The target is the UPF0237 protein CD630_26270, or possibly a single domain of it. The site is mostly an exposed face of β-strands, where hydrophobic side chains sit among polar and charged ones, together with the neighboring loops.

Target sequence: MKAILTVIGKDKPGIVAGISDELYKQNINIVDISQKILQDYFTMIMIVDLEKSLNSFEKTVEDLVERGKKLSVDVKIQREEIFNSMHNL

The starting design is a helical minibinder of 65 residues: SSEREIDKLVLEHAKTLFRIVEELRREGKLDEEVIEAVKEILEVLISLVHNPRIKEFLREFKKQL

Predicted complex (target, then binder):
């Protein structure tokens, strides 16, 4: 199961280290990284693999968002999952 | 659905990116290197989005840079 993780905000030391540390602590593999610096702004898009994650997705979201707040960056994450037709009602 | 949630995440990221670009433009900091970096970010976002109307919006954003 893959997820898309986005990070954007003012650039500062430790953003990649902090986000990667949180992923490491939860045993989440990083599949791909696209990171750019736009003058004083940091932007990053990651594809991550949740298959061996130690925590629920909800816990992962909570921890990553909290870490982003400490780094003063916006962190969003969403699962990529097979479409489920049960919601057609 | 997860596809709609991914598209929403991509769209929110693109909206924030647009605000950053406009701020840099007002400050005279939107040089060619920054423009190329933004285009690369948009290419990644286009590859992730499922909704063709959102894809077209991102392509138009890229074109206007």
């Amino acid at each position: 199961m893959k997820a898309i993780l986005t990070v954007i905000g003012k650039d500062k030391p430790g953003i990649v280290a902090g986000i990667s540390d949180e992923l490491y602590k939860q045993n989440i593999n990083i599949v791909d990284i696209s990171q750019k610096i736009l003058q004083d702004y940091f932007t990053m898009i990651m594809i991550v693999d949740l298959e061996k994650s130690l925590n629920s997705f909800e816990k992962t979201v909570e921890d990553l968002v909290e870490r982003g707040k400490k780094l003063s960056v916006d962190v969003k994450i969403q699962r990529e999952e097979i479409f489920n037709s049960m919601h057609n009602l | 659905s997860s596809e709609r949630e991914i598209d929403k995440l991509v769209l929110e990221h693109a909206k924030t990116l647009f605000r950053i670009v406009e701020e840099l433009r007002r400050e005279g900091k939107l040089d060619e290197e920054v423009i190329e970096a933004v285009k690369e970010i948009l290419e990644v976002l286009i590859s992730l989005v499922h909704n063709p109307r959102i894809k077209e919006f991102l392509r138009e954003f890229k074109k206007q840079l």

Every structure and binding change here comes from a computational model judging predicted interfaces, with nothing measured. At the start, helices 1 and 2 of the binder lie across the target's strands. Each round is compared with the parent sequence, meaning the best design up to that point.

Round 1 puts phenylalanine in place of Leu45 in the binder's helix 2, and the model would expect greatly diminished binding. The leucine rests against target Ile45, whereas the variant has no reliable docked arrangement. Both side chains are hydrophobic, so the larger, stiffer ring may simply not fit. Leucine stays.

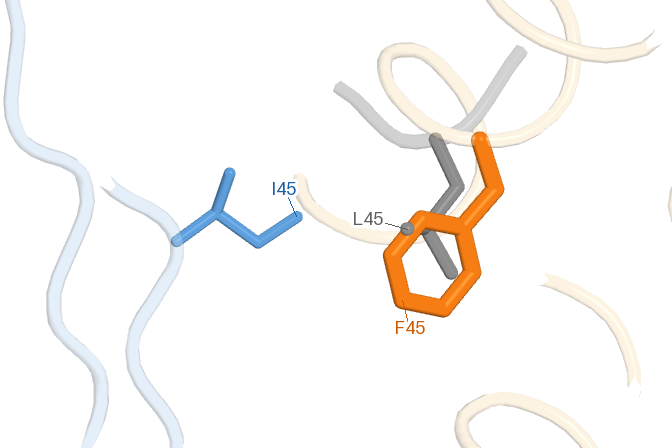
Phenylalanine (orange) in place of binder Leu45 (gray), with target Ile45 in blue. Only one of the repeated predictions is pictured each time, with dashes for its possible hydrogen bonds; the text follows the consensus of the predictions, so the two can differ.

In round 2, asparagine in place of Ala37 in helix 2 is predicted to make the binder more potent. Alanine touches only target Lys36. Asparagine keeps that contact, reaches target Leu38 and hydrogen bonds to the backbone of target Ile37, plausibly because its amide suits an exposed strand edge. Elsewhere, binder Ser2 meets target Glu80, and binder Asp31 gains a hydrogen bond to target Gln39. Asn37 joins the parent sequence.

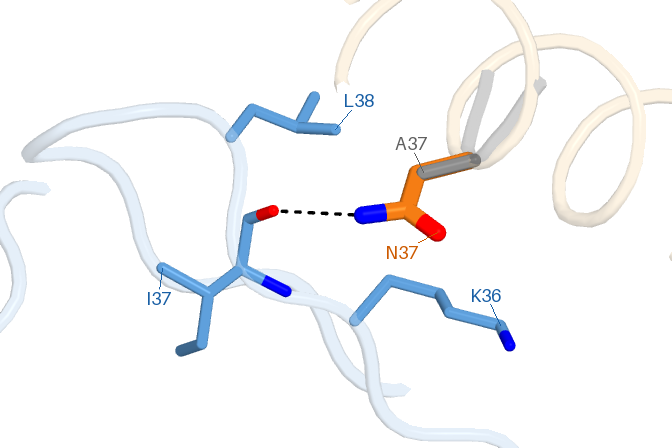
Asparagine in place of Ala37, with target Lys36, Ile37 and Leu38.

Round 3 tries tryptophan in place of Leu45, which the model says strongly disfavors complex formation. Where leucine lies against target Ile45, tryptophan leaves no dependable complex to inspect. Two aromatic replacements have now fared alike, suggesting a space suited to a smaller aliphatic side chain. Leu45 is kept.

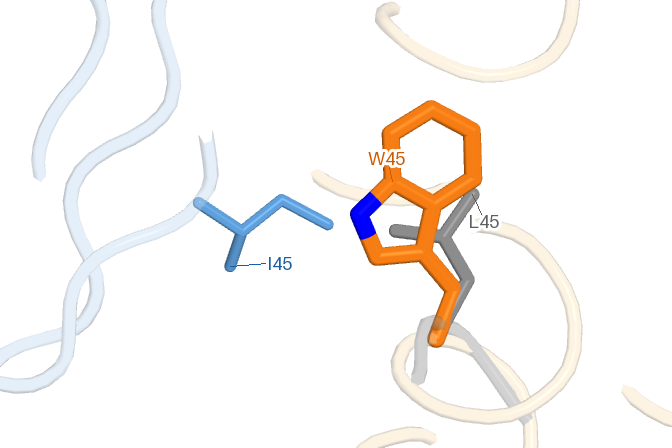
Tryptophan in place of Leu45, overlaid on the parent's pose beside target Ile45.

In round 4, proline in place of Glu40 sharply weakens predicted binding. The glutamate lies along target Lys36 and forms a salt bridge with it, while the variant cannot be placed with confidence. Proline removes the charge and lacks the backbone NH needed within helix 2, so either effect could be responsible. Glu40 remains.

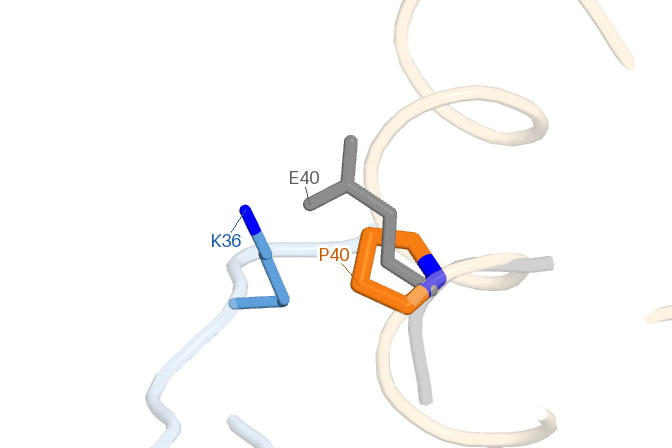
Proline in place of Glu40, overlaid on the parent's pose beside target Lys36.

With arginine in place of Ser47 in round 5, the modelled binder grips the target better. Serine has no consistent partner from this spot in helix 2, but arginine is long enough to hydrogen bond to the backbone of target Leu89, at the end of the chain. Binder Val44 also picks up that leucine, although binder Asn37 loses touch with target Leu38. Engaging the target's tail seems to outweigh the loss, and Arg47 is carried forward.

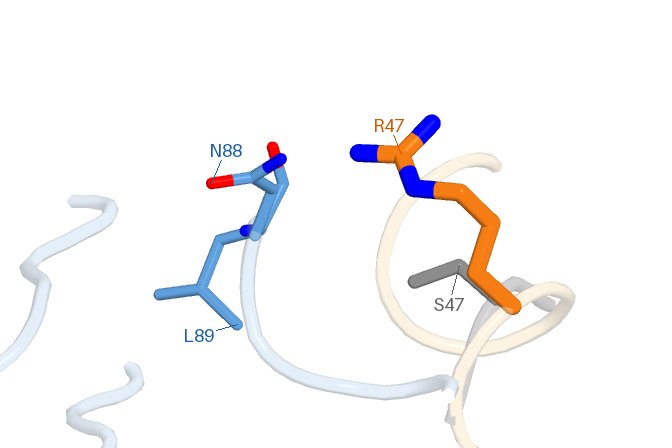
Arginine in place of Ser47, with target Asn88 and Leu89.

Round 6 puts tyrosine in place of Lys29, in the loop after helix 1, and by the model this probably impairs binding. Both residues touch target Gln39, but the backbone hydrogen bond to it disappears, as does the bond from binder Asp31. Binder Ser2 also loses target Glu81, while binder Glu23 gains packing against target Tyr41. The loop's lost hydrogen bonds are a likely cost, and Lys29 stays.

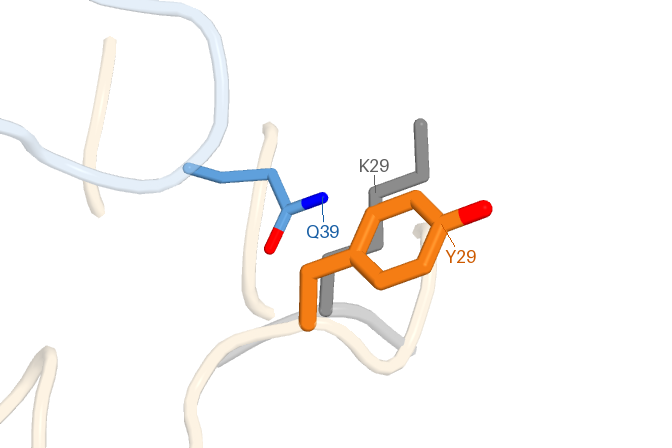
Tyrosine in place of Lys29, with target Gln39.

Given phenylalanine in place of Glu23 in round 7, the model would expect diminished binding. From late in helix 1, glutamate hydrogen bonds to target Tyr41. Phenylalanine leans against the tyrosine instead, which apparently does not make up for the polar bond. The parent sequence keeps Glu23.

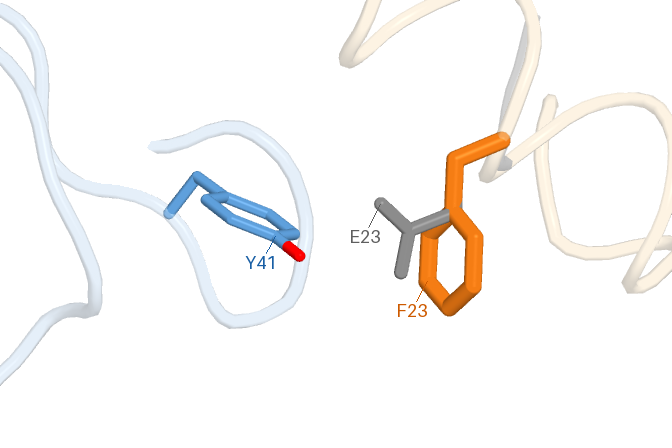
Phenylalanine in place of Glu23, with target Tyr41.

Round 8 restores alanine in place of Asn37, which is predicted to make the binder less potent. Contact with target Lys36 survives, but the hydrogen bond to the backbone of target Ile37 goes. That supports the bond as the source of the gain in round 2, and Asn37 is retained.

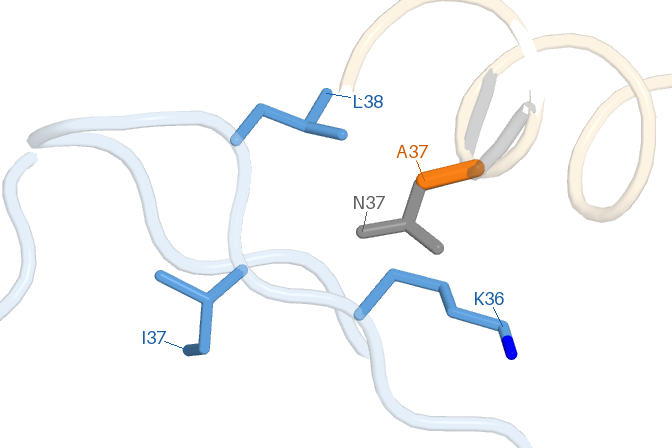
Alanine in place of Asn37, with target Lys36, Ile37 and Leu38.

In round 9, phenylalanine in place of His13 in helix 1 is expected to favor complex formation. Histidine sits on target Thr6 and Ile8, and phenylalanine covers both while also reaching target Ile45. A nonpolar ring is probably a better match for this largely hydrophobic part of the sheet. Phe13 enters the parent sequence.

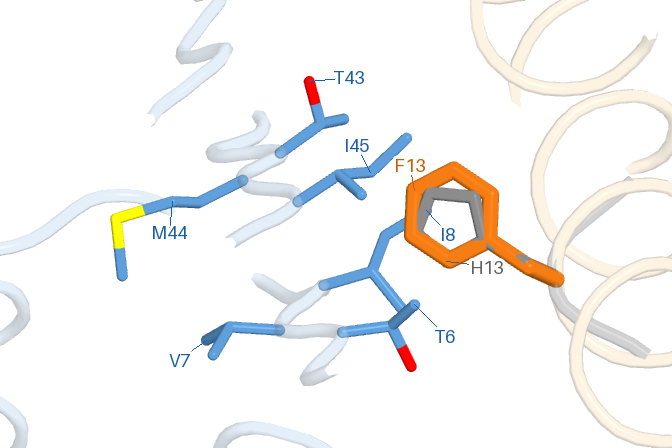
Phenylalanine in place of His13, with target residues including Thr6, Ile8 and Ile45.

Round 10 combines tryptophan in place of Phe13, leucine in place of Ile20, alanine in place of Glu23 and arginine in place of Glu40. Together they greatly weaken predicted binding, leaving no trustworthy complex. In the parent, Phe13 covers target Thr6, Ile8 and Ile45, Ile20 touches target Ile8 and Tyr41, and the two glutamates bond to target Tyr41 and Lys36. Crowding, altered packing, a missing hydrogen bond or charge repulsion could each contribute, so no single replacement can be blamed. All four are dropped.

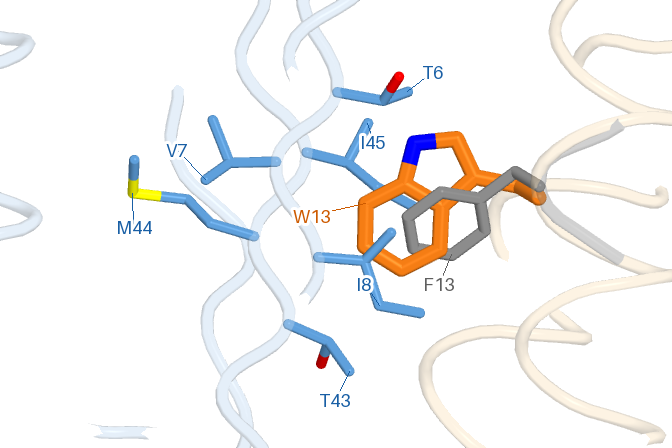
Tryptophan in place of Phe13, overlaid on the parent's pose near target Thr6, Ile8 and Ile45.

With lysine in place of Val44 in round 11, the binder's predicted grip is about the same. From helix 2, valine touches target Ile45 and Leu89. Lysine keeps the first and trades the second for a salt bridge with target Asp32, while binder Ser2 loses a hydrogen bond to the backbone of target Glu81. The gains and losses may cancel, and Val44 stays.

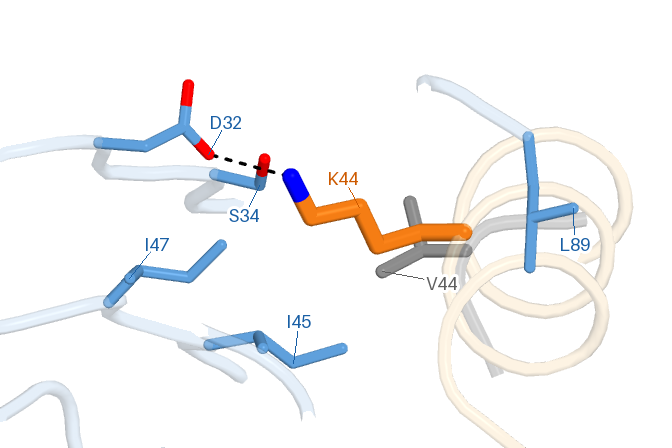
Lysine in place of Val44, with target residues including Asp32, Ile45 and Leu89.

In round 12, glutamate in place of Ile46 probably makes no difference to binding, going by the model. Neither side chain makes lasting contact with the target from this position in helix 2, which may be why such a large chemical change is tolerated. The parent sequence is unchanged.

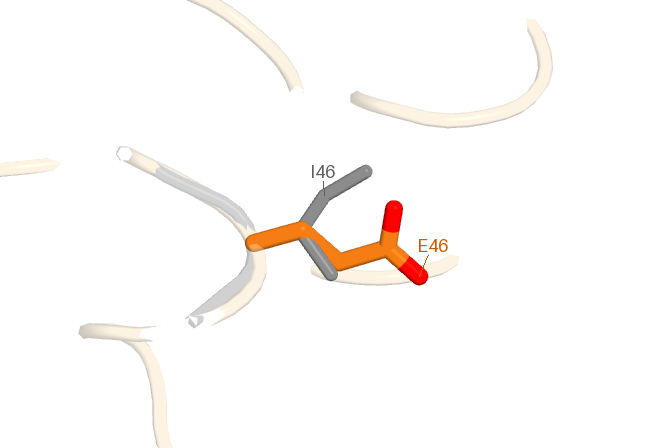
Glutamate in place of Ile46, with no target residue near enough to draw.

Given arginine in place of His50 in round 13, the model would expect essentially unaltered binding. Histidine, in the loop after helix 2, hydrogen bonds to target Glu80, whereas arginine rests on target Ile82. Binder Arg4 now forms a salt bridge with target Glu80, and binder Ser2 loses its contacts with target Glu81. This looks like an even exchange of partners, and the replacement is not kept.

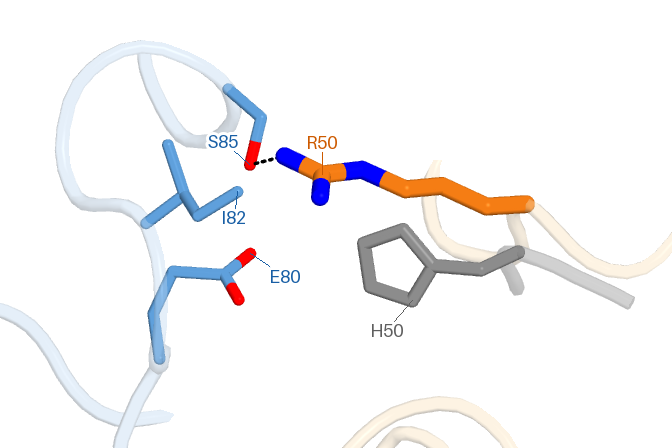
Arginine in place of His50, with target Glu80, Ile82 and Ser85.

In round 14, glutamine in place of Glu5 is expected to leave the binder about equally potent. Both lie against target Gln78 from early in helix 1, so the contact seems not to depend on charge. Glu5 remains.

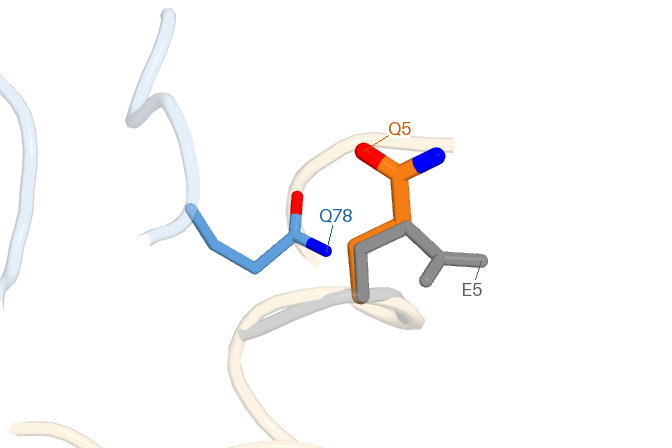
Glutamine in place of Glu5, with target Gln78.

Round 15 combines aspartate in place of Glu12, lysine in place of Thr16, tyrosine in place of His50 and methionine in place of Phe61. The set is predicted to favor complex formation. In helix 1, Lys16 keeps threonine's contact with target Ile8 and adds a salt bridge to target Asp74, while Asp12 settles against target Lys76, which glutamate only grazed. The electrostatics are mixed, since Asp12 is also near target Asp74 and Lys16 is near target Lys76.

Binder Tyr50 preserves the hydrogen bond to target Glu80 and adds contact with target His87. Position 61, in helix 3, has no regular target partner before or after. Binder Leu48 also gains target His87, binder Leu9 exchanges target Ile77 for Ile4, and binder Ser2 loses its bond to the backbone of target Glu81. The salt bridge and the extra tail contacts are plausible contributors, but none of the replacements is tested alone. All four are carried forward.

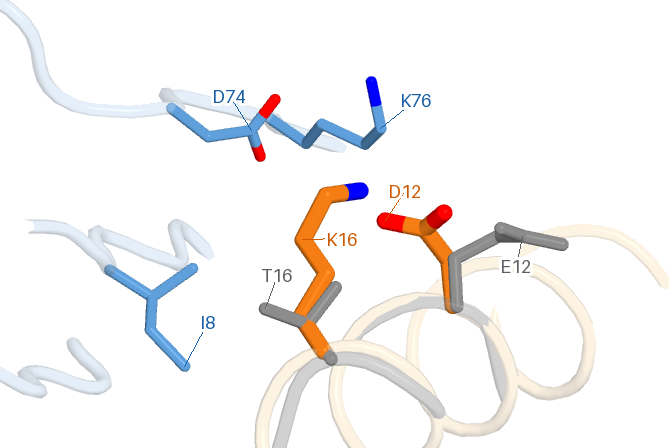
Lysine in place of Thr16 and aspartate in place of Glu12, with target Ile8, Asp74 and Lys76.

In round 16, methionine in place of Ser2 has no clear effect on predicted binding. Serine now only brushes target Arg79, Glu80 and Glu81. Methionine makes fuller contact with target Met1, Arg79 and Glu81, but binder Leu48 loses target His87. Extra packing at the tip of helix 1 may be worth little, or may be offset by that loss. Ser2 stays.

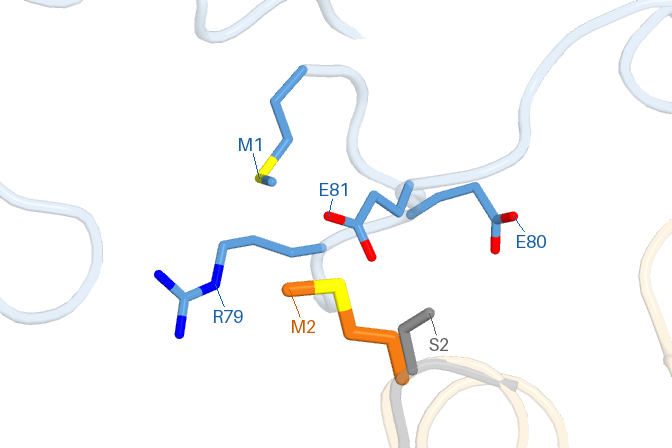
Methionine in place of Ser2, with target Met1, Arg79, Glu80 and Glu81.

With phenylalanine in place of Leu17 in round 17, the modelled binder holds on about as well as its parent. Leucine just reaches target Ile8 and Leu38 from helix 1, and the ring presses on both, plus target Thr43. However, binder Ile41 loses target Leu38, and binder Lys29 and Asp31 lose their hydrogen bonds to target Gln39. The ring appears to gain contacts at its neighbors' expense, and Leu17 is kept.

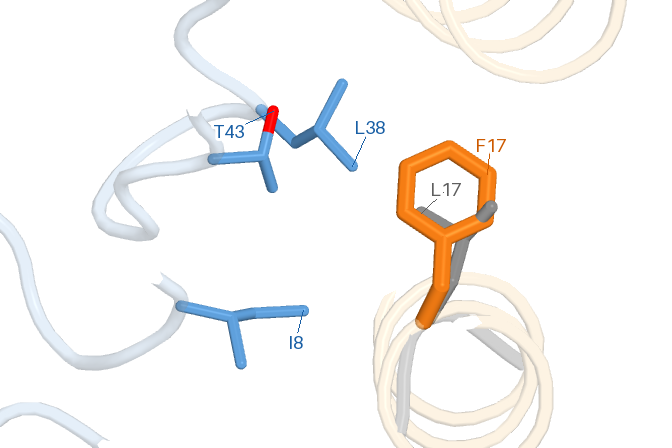
Phenylalanine in place of Leu17, with target Ile8, Leu38 and Thr43.

In round 18, glutamate in place of Ile20 in helix 1 is predicted to impair binding severely. Isoleucine nestles among target Ile8, Leu38 and Tyr41. Glutamate loses the leucine and brings a charge into this hydrophobic patch, where shedding its water is probably costly. Farther away, binder Val44 loses target Leu89, binder Arg47 loses a hydrogen bond to the backbone of target Asn88, and binder Leu9 shifts from target Ile4 back to Ile77. Ile20 stays.

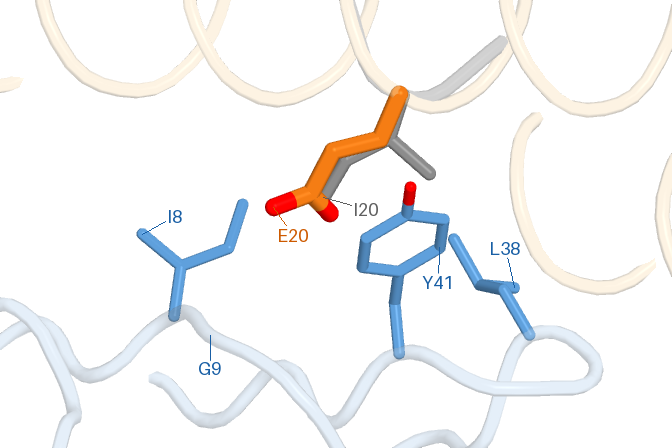
Glutamate in place of Ile20, with target Ile8, Gly9, Leu38 and Tyr41.

The best design overall is the one from round 15, which has a confidently modelled interface and is predicted to bind far better than the start. Its replacements are Asp12, Phe13, Lys16, Asn37, Arg47, Tyr50 and Met61.

Final sequence: SSEREIDKLVLDFAKKLFRIVEELRREGKLDEEVIENVKEILEVLIRLVYNPRIKEFLREMKKQL

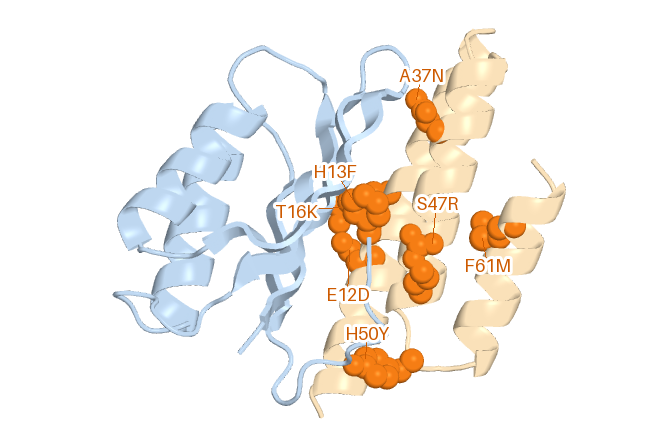
The final complex, with the target in pale blue, the binder in pale orange and side chains that differ from the start as orange spheres.

For this target, the predictions favor a hydrophobic center laid over the strands. Binder Phe13 and Ile20, alongside Leu9, Leu24, Val38 and Ile41, cover target Ile4, Thr6, Ile8, Leu38, Tyr41 and Ile45. Position 13 does better with phenylalanine than histidine, and position 20 does much better with a nonpolar side chain than an acidic one.

Around that center, the model favors polar groups with specific partners: Asn37 for the backbone of target Ile37, Arg47 for the backbone of the target's tail, Glu23 for target Tyr41, and the Lys29 and Asp31 loop for target Gln39. The best design also pairs Glu40 with target Lys36, Lys16 with target Asp74, and Tyr50 with target Glu80 and His87, though the separate value of these contacts is less certain.

The predictions argue against aromatic bulk at binder position 45, proline at 40, a negative charge at 20, and trading the hydrogen bonds at 23 or 29 for ring contacts. The single replacements tried at 2, 5, 17, 44, 46 and 50 change little, and several show why any new contact should be weighed against those it displaces.